Scientist: Which surface of the target does this nanobody cover? The target is the killer suppression protein HigA, from the Parcubacteria group.

Target sequence: MEISFKNQRAKEFYQSESALTGKYGVQMARKIGQRISELQAARTPQQLPRGARFHEHSGRREELFSVDLVHPRRLIVLPTCSYESWVEITSVQIYEVMDPH

Starting nanobody: QVQLVESGGGLVQPGGSLRLSCAASGISSDIVYAGWYRQAPGKQRELVARSIGDKVLNYADSVKGRFTISRDNDKSTVYLQMNSLKPEDTAVYYCNILARALSSGDFERSWGQGTQVTVSS

Folding the sequences together gives this model.
């Protein structure tokens, strides 16, 4: 999928293993890098590993999507293309690391 | 909770211009998603303009080159500049916003109540 970031600072942050390690630790930094690489390699979310658990949030969070990081954290991604079904998504913006609760 | 105040609608002659505003309150983040939708009598609601972050994703074909979506994050406000208005643009216009709510710290999608735009000769 085509990958974008909120701004240049976010792009530099998510592309820097050392910056990610400094903020989240080694295990999280590796998982974030792994998930971003998987998102880049997949044409659509159907090609993501099942362990990534790509899904749309429900209710008030509709149109937010996530992939799993180190439990309980998730990587929030936003579709940046038109789609009717999630299987049609071909581009996403990396938005943030979130602890759902 | 997030509250939206829409303004800028009204009656205008064909070829005229209007600027719609949608001011969000009760948010703790920049606006993530912003959309303008419209519904004419007897028709289904349609997407007019959509943006995510600083990116404009699409305009409806019927408004391309005439309408511009924009935002001011410092004011938590989304705009729709409508130029070269036509009678076919007559509808109730709704804003839709996704942002974090101050009250919960969680993402919340909100709809405006709608503002009437009438283009009549």
């Amino acid at each position: 999928m085509e990958i974008s970031f909120k701004n240049q600072r976010a792009k530099e942050f998510y592309q820097s293993e050392s910056a990610l390690t400094g903020k989240y630790g080694v295990q999280m930094a590796r998982k974030i890098g792994q998930r971003i690489s998987e998102l880049q390699a997949a044409r659509t979310p159907q090609q993501l590993p099942r362990g990534a658990r790509f899904h749309e949030h429900s209710g008030r969070r509709e149109e937010l999507f996530s992939v799993d990081l180190v439990h309980p954290r998730r990587l929030i991604v936003l579709p940046t293309c038109s789609y009717e079904s999630w299987v049609e998504i071909t581009s996403v913006q990396i938005y943030e690391v979130m602890d759902p609760h | 909770q997030v509250q939206l105040v829409e303004s800028g609608g009204g009656l205008v002659q064909p070829g005229g211009s209007l600027r719609l505003s949608c001011a969000a309150s009760g948010i703790s983040s920049d606006i993530v998603y912003a959309g303008w939708y419209r519904q004419a009598p007897g028709k289904q609601r349609e997407l007019v303009a959509r943006s995510i972050g600083d990116k404009v994703l699409n305009y409806a074909d019927s408004v391309k080159g005439r309408f511009t979506i924009s935002r001011d994050n410092d004011k938590s406000t989304v705009y729709l500049q409508m130029n070269s208005l036509k009678p076919e643009d007559t509808a109730v216009y709704y804003c839709n916003i996704l942002a974090r709510a101050l009250s919960s710290g969680d993402f919340e999608r909100s709809w405006g109540q709608g503002t009437q735009v009438t283009v009549s000769s």

Colleague: It covers a patch of strands and loops. The target's strands present Leu78, Pro79, Gln93, Tyr95 and Glu96, beside a charged loop running Arg60, Arg61, Glu62, Glu63 and Leu64. Numbering is sequential along each chain, with no antibody scheme. Every structure and binding effect here is a computed judgment, with nothing measured.

Scientist: By your estimate, does G105S strengthen, weaken or preserve binding?

Colleague: It strengthens it, by this estimate, and becomes the running best. Neither glycine nor serine at this CDR3 position makes a lasting contact with HigA, so contacts don't explain the gain. Serine may restrict the loop's flexibility.

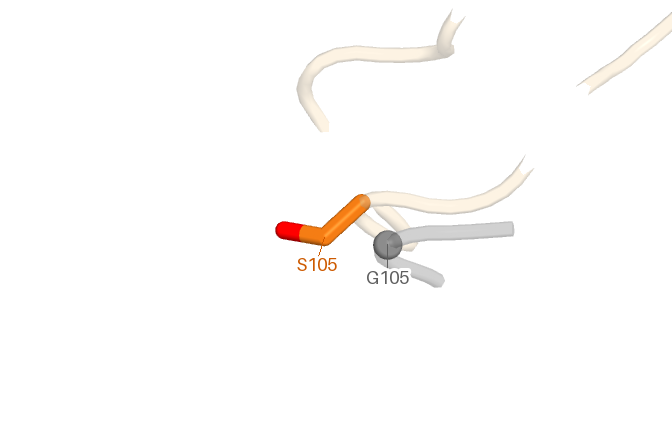
G105S, with no target residue near enough to draw; close-ups show old side chains in gray, new ones in orange and target residues in blue. Dashes in these pictures mark polar contacts in a single prediction; some don't hold up in repeat predictions, and the text doesn't count them.

Scientist: True or false: N58Y+R109F would boost affinity.

Colleague: False; predicted affinity falls sharply. The binder's Asn58, in CDR2, only grazes the target's Ser82. Its Arg109, in CDR3, hydrogen-bonds to the backbone of the target's Arg60 and Glu62, and both rests against Glu63 and forms a salt bridge with it. The nanobody now sits differently, and neither new ring holds a contact. I suspect the loss of Arg109, but the mutations aren't separated.

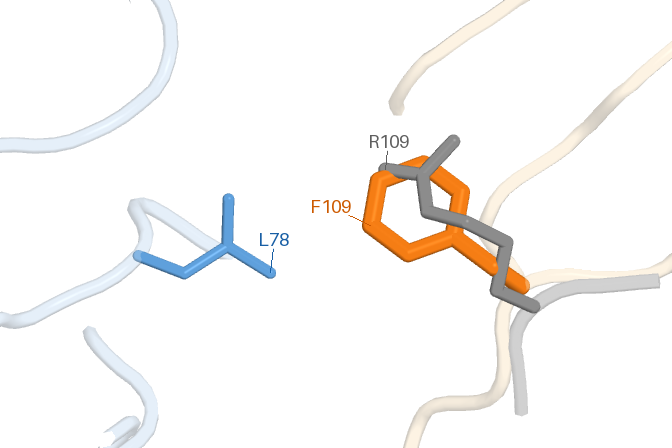
R109F and the target's Leu78, with the old binder overlaid on the new pose.

Scientist: How does binding shift, if at all, with V32K?

Colleague: It shifts far downward in the prediction. The binder's Val32, in CDR1, lies against the target's Tyr95, and with lysine there is no reliable docked arrangement. A long, charged side chain probably suits this nonpolar spot poorly.

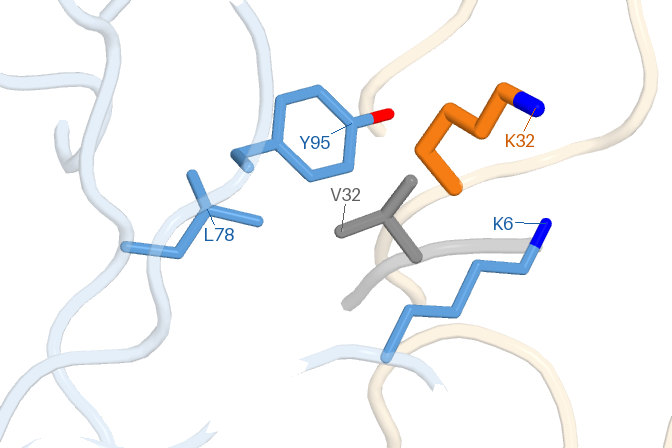
V32K with the target's Lys6, Leu78 and Tyr95.

Scientist: Does R100A+F107W make a better or a worse binder?

Colleague: A much worse one, computationally. In CDR3, Arg100 forms a salt bridge with the target's Glu96, while Phe107 nestles against the target's Leu64 and Tyr95. The variant cannot be placed with confidence. Alanine removes the charge and tryptophan may be too bulky, and either could be responsible.

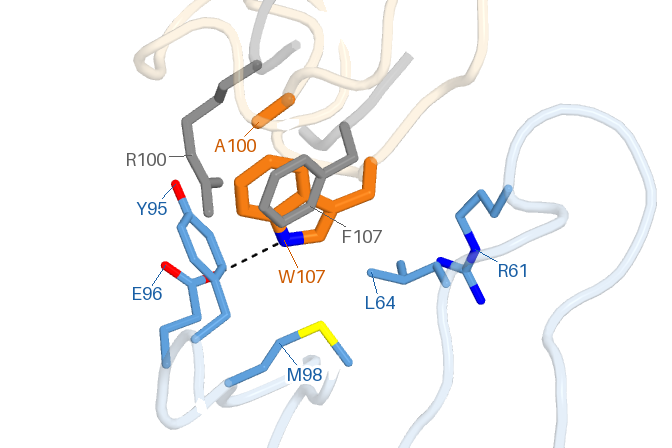
R100A+F107W with the target's Arg61, Leu64, Tyr95, Glu96 and Met98.

Scientist: What is your estimate for R50E+D106E?

Colleague: It weakens binding greatly, by this estimate. The binder's Arg50, in CDR2, pairs with the target's Glu63, and its Asp106, in CDR3, with Arg61. No convincing complex emerges after the change. Putting one acid opposite another is the likelier problem, though lengthening Asp106 could also upset its salt bridge.

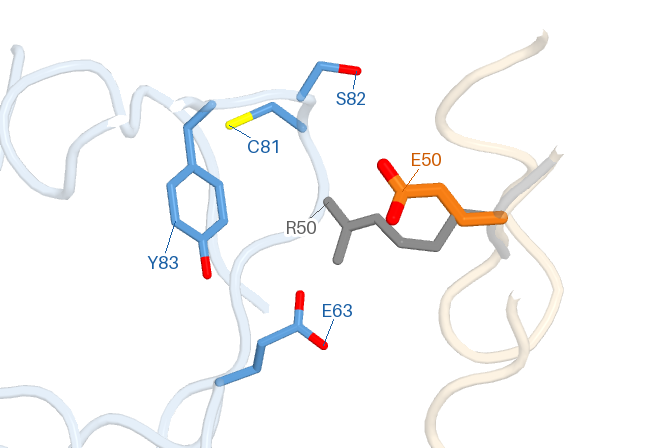
R50E overlaid on the earlier pose, with the target's Glu63, Cys81, Ser82 and Tyr83.

Scientist: True or false: Y33R raises affinity.

Colleague: False; modelled affinity goes down. In the running best, CDR1's Tyr33 lies against the target's Leu78 and Pro79 and hydrogen-bonds to the Pro79 backbone. Arginine keeps that bond and adds a salt bridge to Glu63, while the binder's Arg109 gains one to Glu62. The nonpolar packing goes, however, and the new charge pairs apparently don't make up for it.

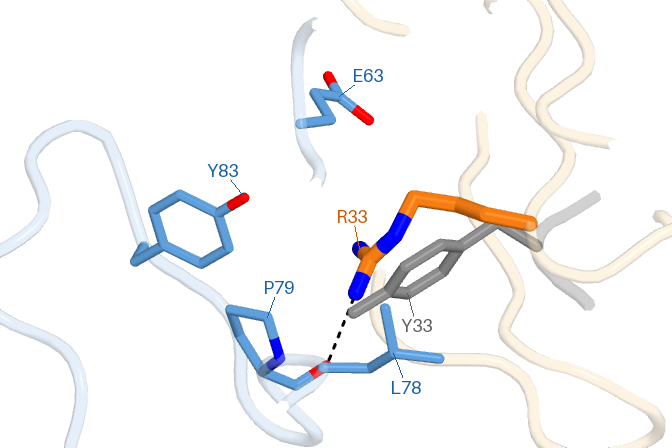
Y33R with the target's Glu63, Leu78, Pro79 and Tyr83.

Scientist: Which way does binding move with D106W+R109V?

Colleague: Steeply downward, as predicted. The binder's Asp106 and Arg109 hold the target's charged loop through salt bridges to Arg61 and Glu63. Tryptophan and valine can supply neither, and the variant finds no dependable position on HigA. That loop seems to need charged partners, though I can't divide the blame.

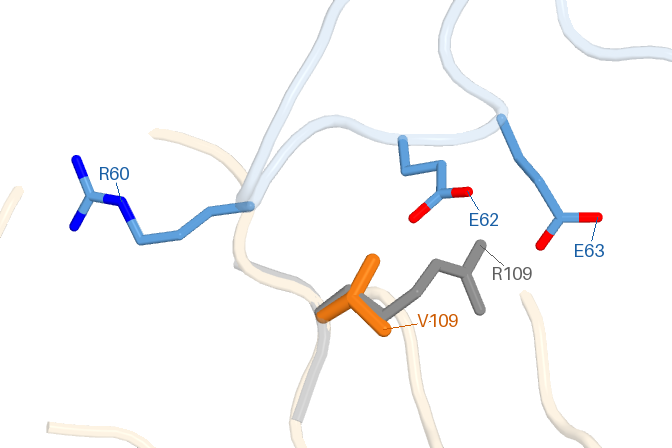
R109V overlaid on the earlier pose, with the target's Arg60, Glu62 and Glu63.

Scientist: Better or worse with Y33R+K55V?

Colleague: Worse, the prediction says. This time the binder's Arg33 merely rests against the target's Glu63, giving up tyrosine's contacts with Leu78 and Pro79. In CDR2, Lys55 brushes the target's Thr80, and valine makes no consistent contact. Y33R already loses on its own, so there is no need to blame K55V.

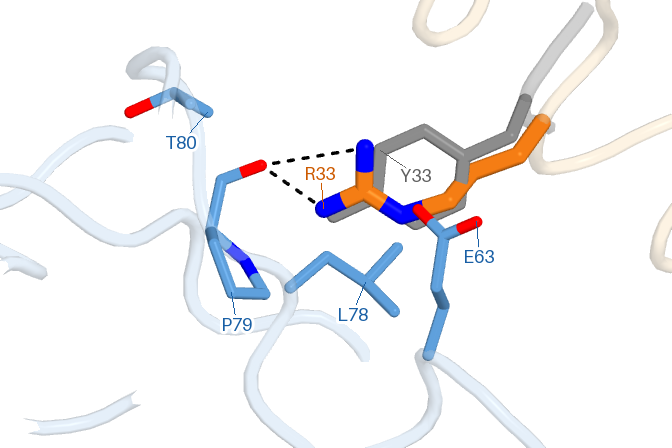
Y33R with the target's Glu63, Leu78, Pro79 and Thr80.

Scientist: Would you expect R109K to strengthen, weaken or preserve binding?

Colleague: It preserves it, by this estimate, and the running best stands. Lysine retains the salt bridge to the target's Glu63 and the backbone-to-backbone hydrogen bond with Arg60. It leans on Glu62 instead of bonding to its backbone. A long, positive side chain seems sufficient here.

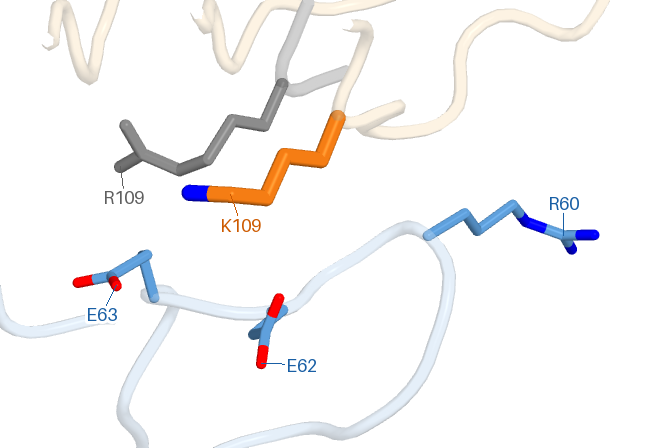
R109K with the target's Arg60, Glu62 and Glu63.

Scientist: True or false: Y33K improves affinity.

Colleague: False; computed affinity drops. Lysine leaves the target's Leu78 and Pro79 for Glu63, touching it and hydrogen-bonding to its backbone. The binder's Arg109 also trades its bond to the Glu62 backbone for a salt bridge with that residue. As with arginine, a flexible cation appears a poor substitute for the ring.

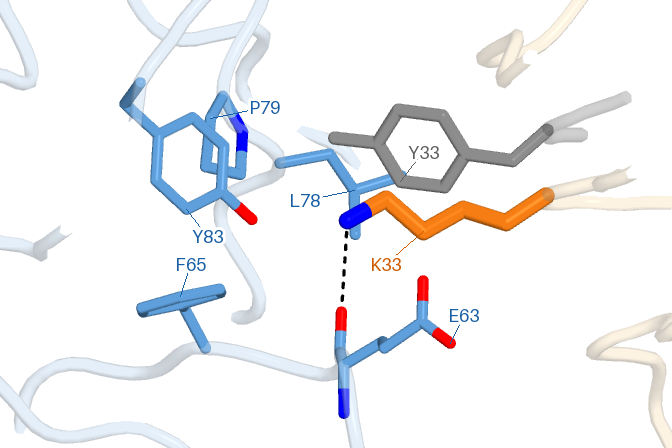
Y33K with the target's Glu63, Phe65, Leu78, Pro79 and Tyr83.

Scientist: Does binding shift with K55T?

Colleague: Not appreciably in the prediction, so the mutation isn't kept. Threonine settles against the target's Thr80, which lysine only skims. That added contact seems to count for little.

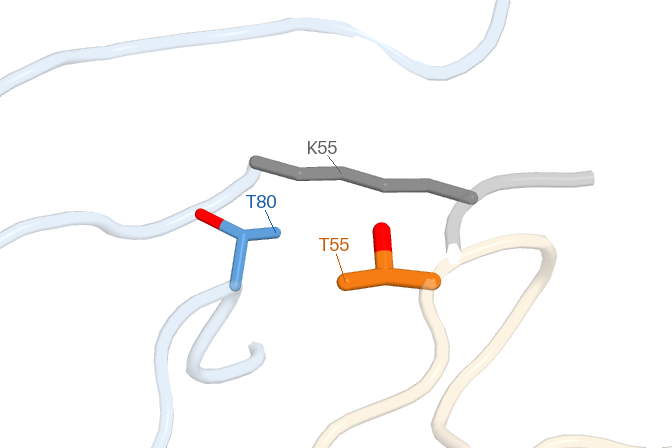
K55T with the target's Thr80.

Scientist: Is the nanobody a better or a worse binder with I52L?

Colleague: A better one, as modelled, and it joins G105S in the running best. Isoleucine at this CDR2 position touches the target's Leu78 and Thr80. Leucine keeps Leu78 and reaches Gln93 in place of Thr80. The two are equally large and similarly nonpolar, so the gain probably comes from shape, with leucine branching farther from the backbone.

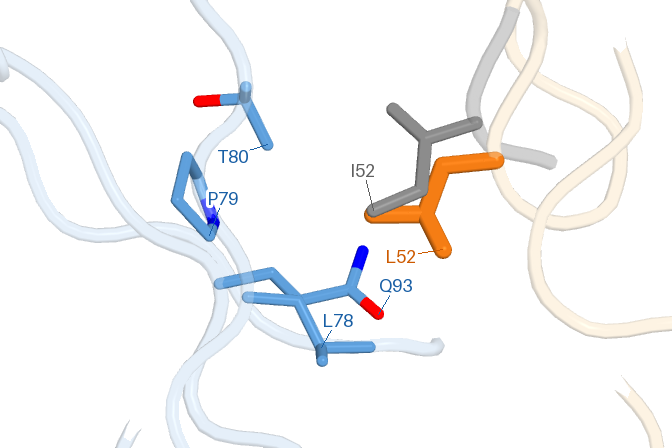
I52L with the target's Leu78, Pro79, Thr80 and Gln93.

Scientist: How do you estimate Y33K+L52T affects binding?

Colleague: It weakens it, by this estimate. The binder's Lys33 forms a salt bridge with the target's Glu63 but abandons Leu78 and Pro79. Thr52 keeps Leu78 and bonds to the Pro79 backbone, yet loses Gln93. Elsewhere, the binder's Val32, Arg50 and Lys55 pick up the target's Leu78, Tyr83 backbone and Thr80, respectively. Those extra contacts evidently don't compensate, and threonine's own effect is unclear.

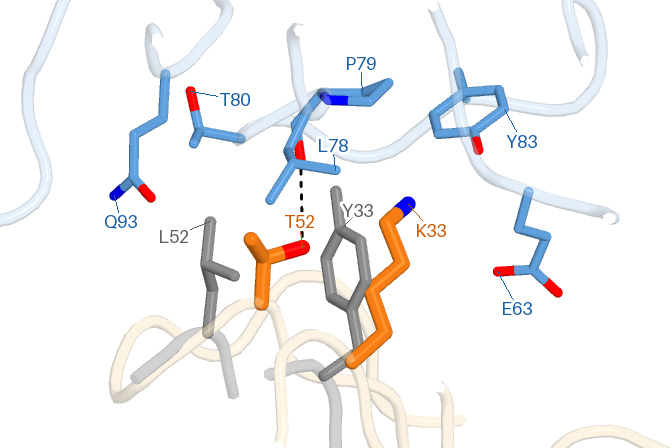
Y33K+L52T with the target's Glu63, Leu78, Pro79, Thr80, Tyr83 and Gln93.

Scientist: True or false: Y33K alone boosts affinity now that Leu52 is in place.

Colleague: False; predicted affinity goes down. Lysine again bonds to the target's Glu63 backbone instead of engaging Leu78 and Pro79. The binder's Leu52 slips from Gln93 to Thr80, and its Arg109 loses the Glu62 backbone bond, although its Lys55 and Phe107 gain contact with Thr80 and Glu96. So Y33K is costly even without L52T.

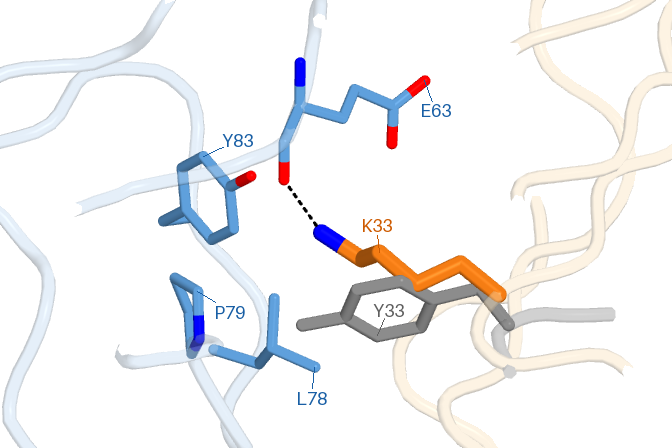
Y33K with the target's Glu63, Leu78, Pro79 and Tyr83.

Scientist: How does binding respond to Y33F?

Colleague: It shifts downward in the model. Phenylalanine still lies against the target's Leu78 and also touches Glu63, but without a hydroxyl it loses the hydrogen bond to the Pro79 backbone. Arginine could make that bond and still fell short, so I infer that this site wants the ring and the donor together.

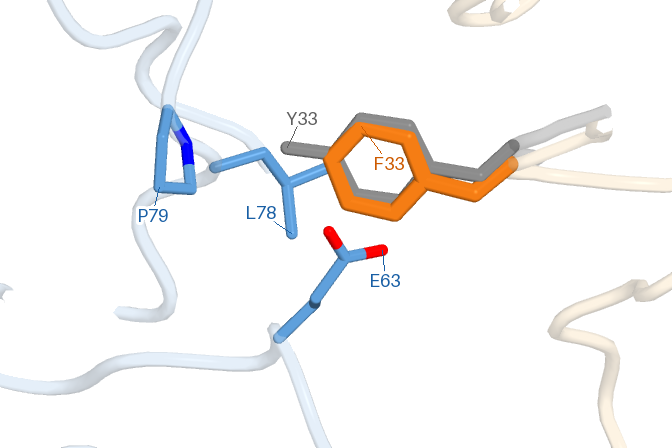
Y33F with the target's Glu63, Leu78 and Pro79.

Scientist: Does S103G give a better or a worse binder?

Colleague: Neither; it is predicted to stay comparable, and isn't adopted. Neither residue at this CDR3 position holds on to HigA. The binder's Tyr33 gains contact with the target's Glu63, while its Glu108 loses both packing and a salt bridge with Arg60, and its Arg109 loses the backbone bond there. Those Arg60 contacts may therefore be partly dispensable.

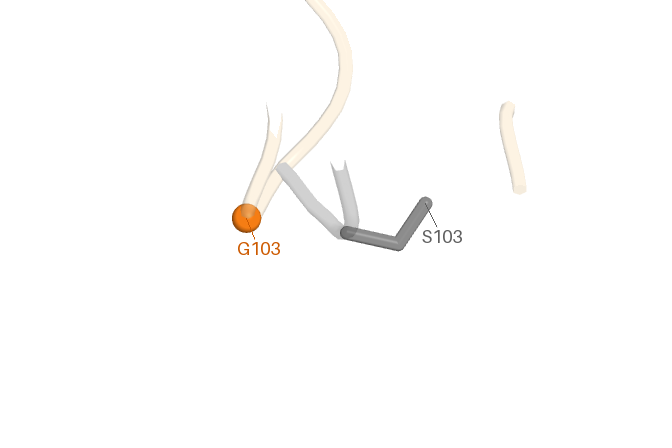
S103G with the old binder overlaid on the new pose and no target residue near enough to draw.

Scientist: Stronger, weaker or unchanged with R100S+E108I?

Colleague: Far weaker, by this estimate. The pair removes CDR3's salt bridges from Arg100 to the target's Glu96 and from Glu108 to the target's Arg60, and no trustworthy docking remains. Since the Glu108 bridge lapsed harmlessly with S103G, I lean toward Arg100 as the greater loss, but neither mutation is tested alone.

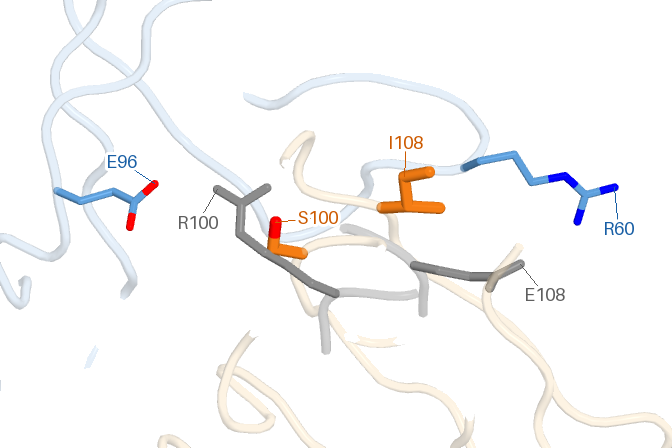
R100S+E108I with the target's Arg60 and Glu96.

Scientist: True or false: S103R+R109K increases affinity.

Colleague: True, predicted affinity goes up, making this the running best. The binder's Lys109 keeps the backbone bond to the target's Arg60 and the Glu63 salt bridge, and lies along Glu62 and Glu63, though the Glu62 backbone bond goes. Arg103, like serine, has no persistent target contact. R109K was neutral before I52L came in, which hints at a role for Arg103, but S103R is never isolated and the contacts don't account for the gain.

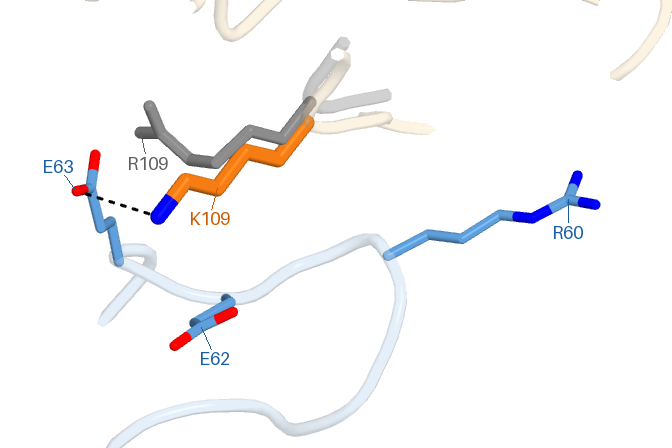
R109K with the target's Arg60, Glu62 and Glu63.

Scientist: Which design comes out best overall?

Colleague: The one carrying I52L+S103R+G105S+R109K. It is predicted to bind far better than the starting nanobody, with moderate confidence in the modelled interface.

Its sequence: QVQLVESGGGLVQPGGSLRLSCAASGISSDIVYAGWYRQAPGKQRELVARSLGDKVLNYADSVKGRFTISRDNDKSTVYLQMNSLKPEDTAVYYCNILARALRSSDFEKSWGQGTQVTVSS

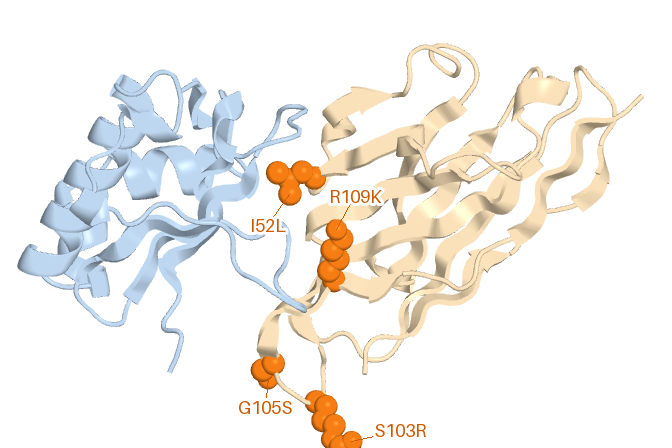
The whole final complex, with the target in pale blue, the binder in pale orange and side chains that differ from the start as orange spheres.

Scientist: So what does this target want from a binder?

Colleague: The predictions favor nonpolar cover for the strands. The binder's Val32 meets the target's Tyr95, Leu52 meets Leu78 and Gln93, and Tyr33 offers both a ring for Leu78 and a hydroxyl for the Pro79 backbone. Phe107 covers Leu64 and Tyr95, while the binder's Leu98 and Leu57, which are never varied, rest on Leu64 and Thr80.

Around that, they favor matched charges: the binder's Arg100 for Glu96, Asp106 for Arg61, lysine or arginine at 109 for Glu63, and perhaps less critically Glu108 for Arg60. Much of that evidence comes from paired mutations, so individual contributions are uncertain. Binder positions 103 and 105 are worth varying even without direct contacts.

They disfavor lysine at binder position 32, trading Tyr33 for a cation or phenylalanine, an acid facing the target's Glu63, and stripping the charges from CDR3's salt bridges.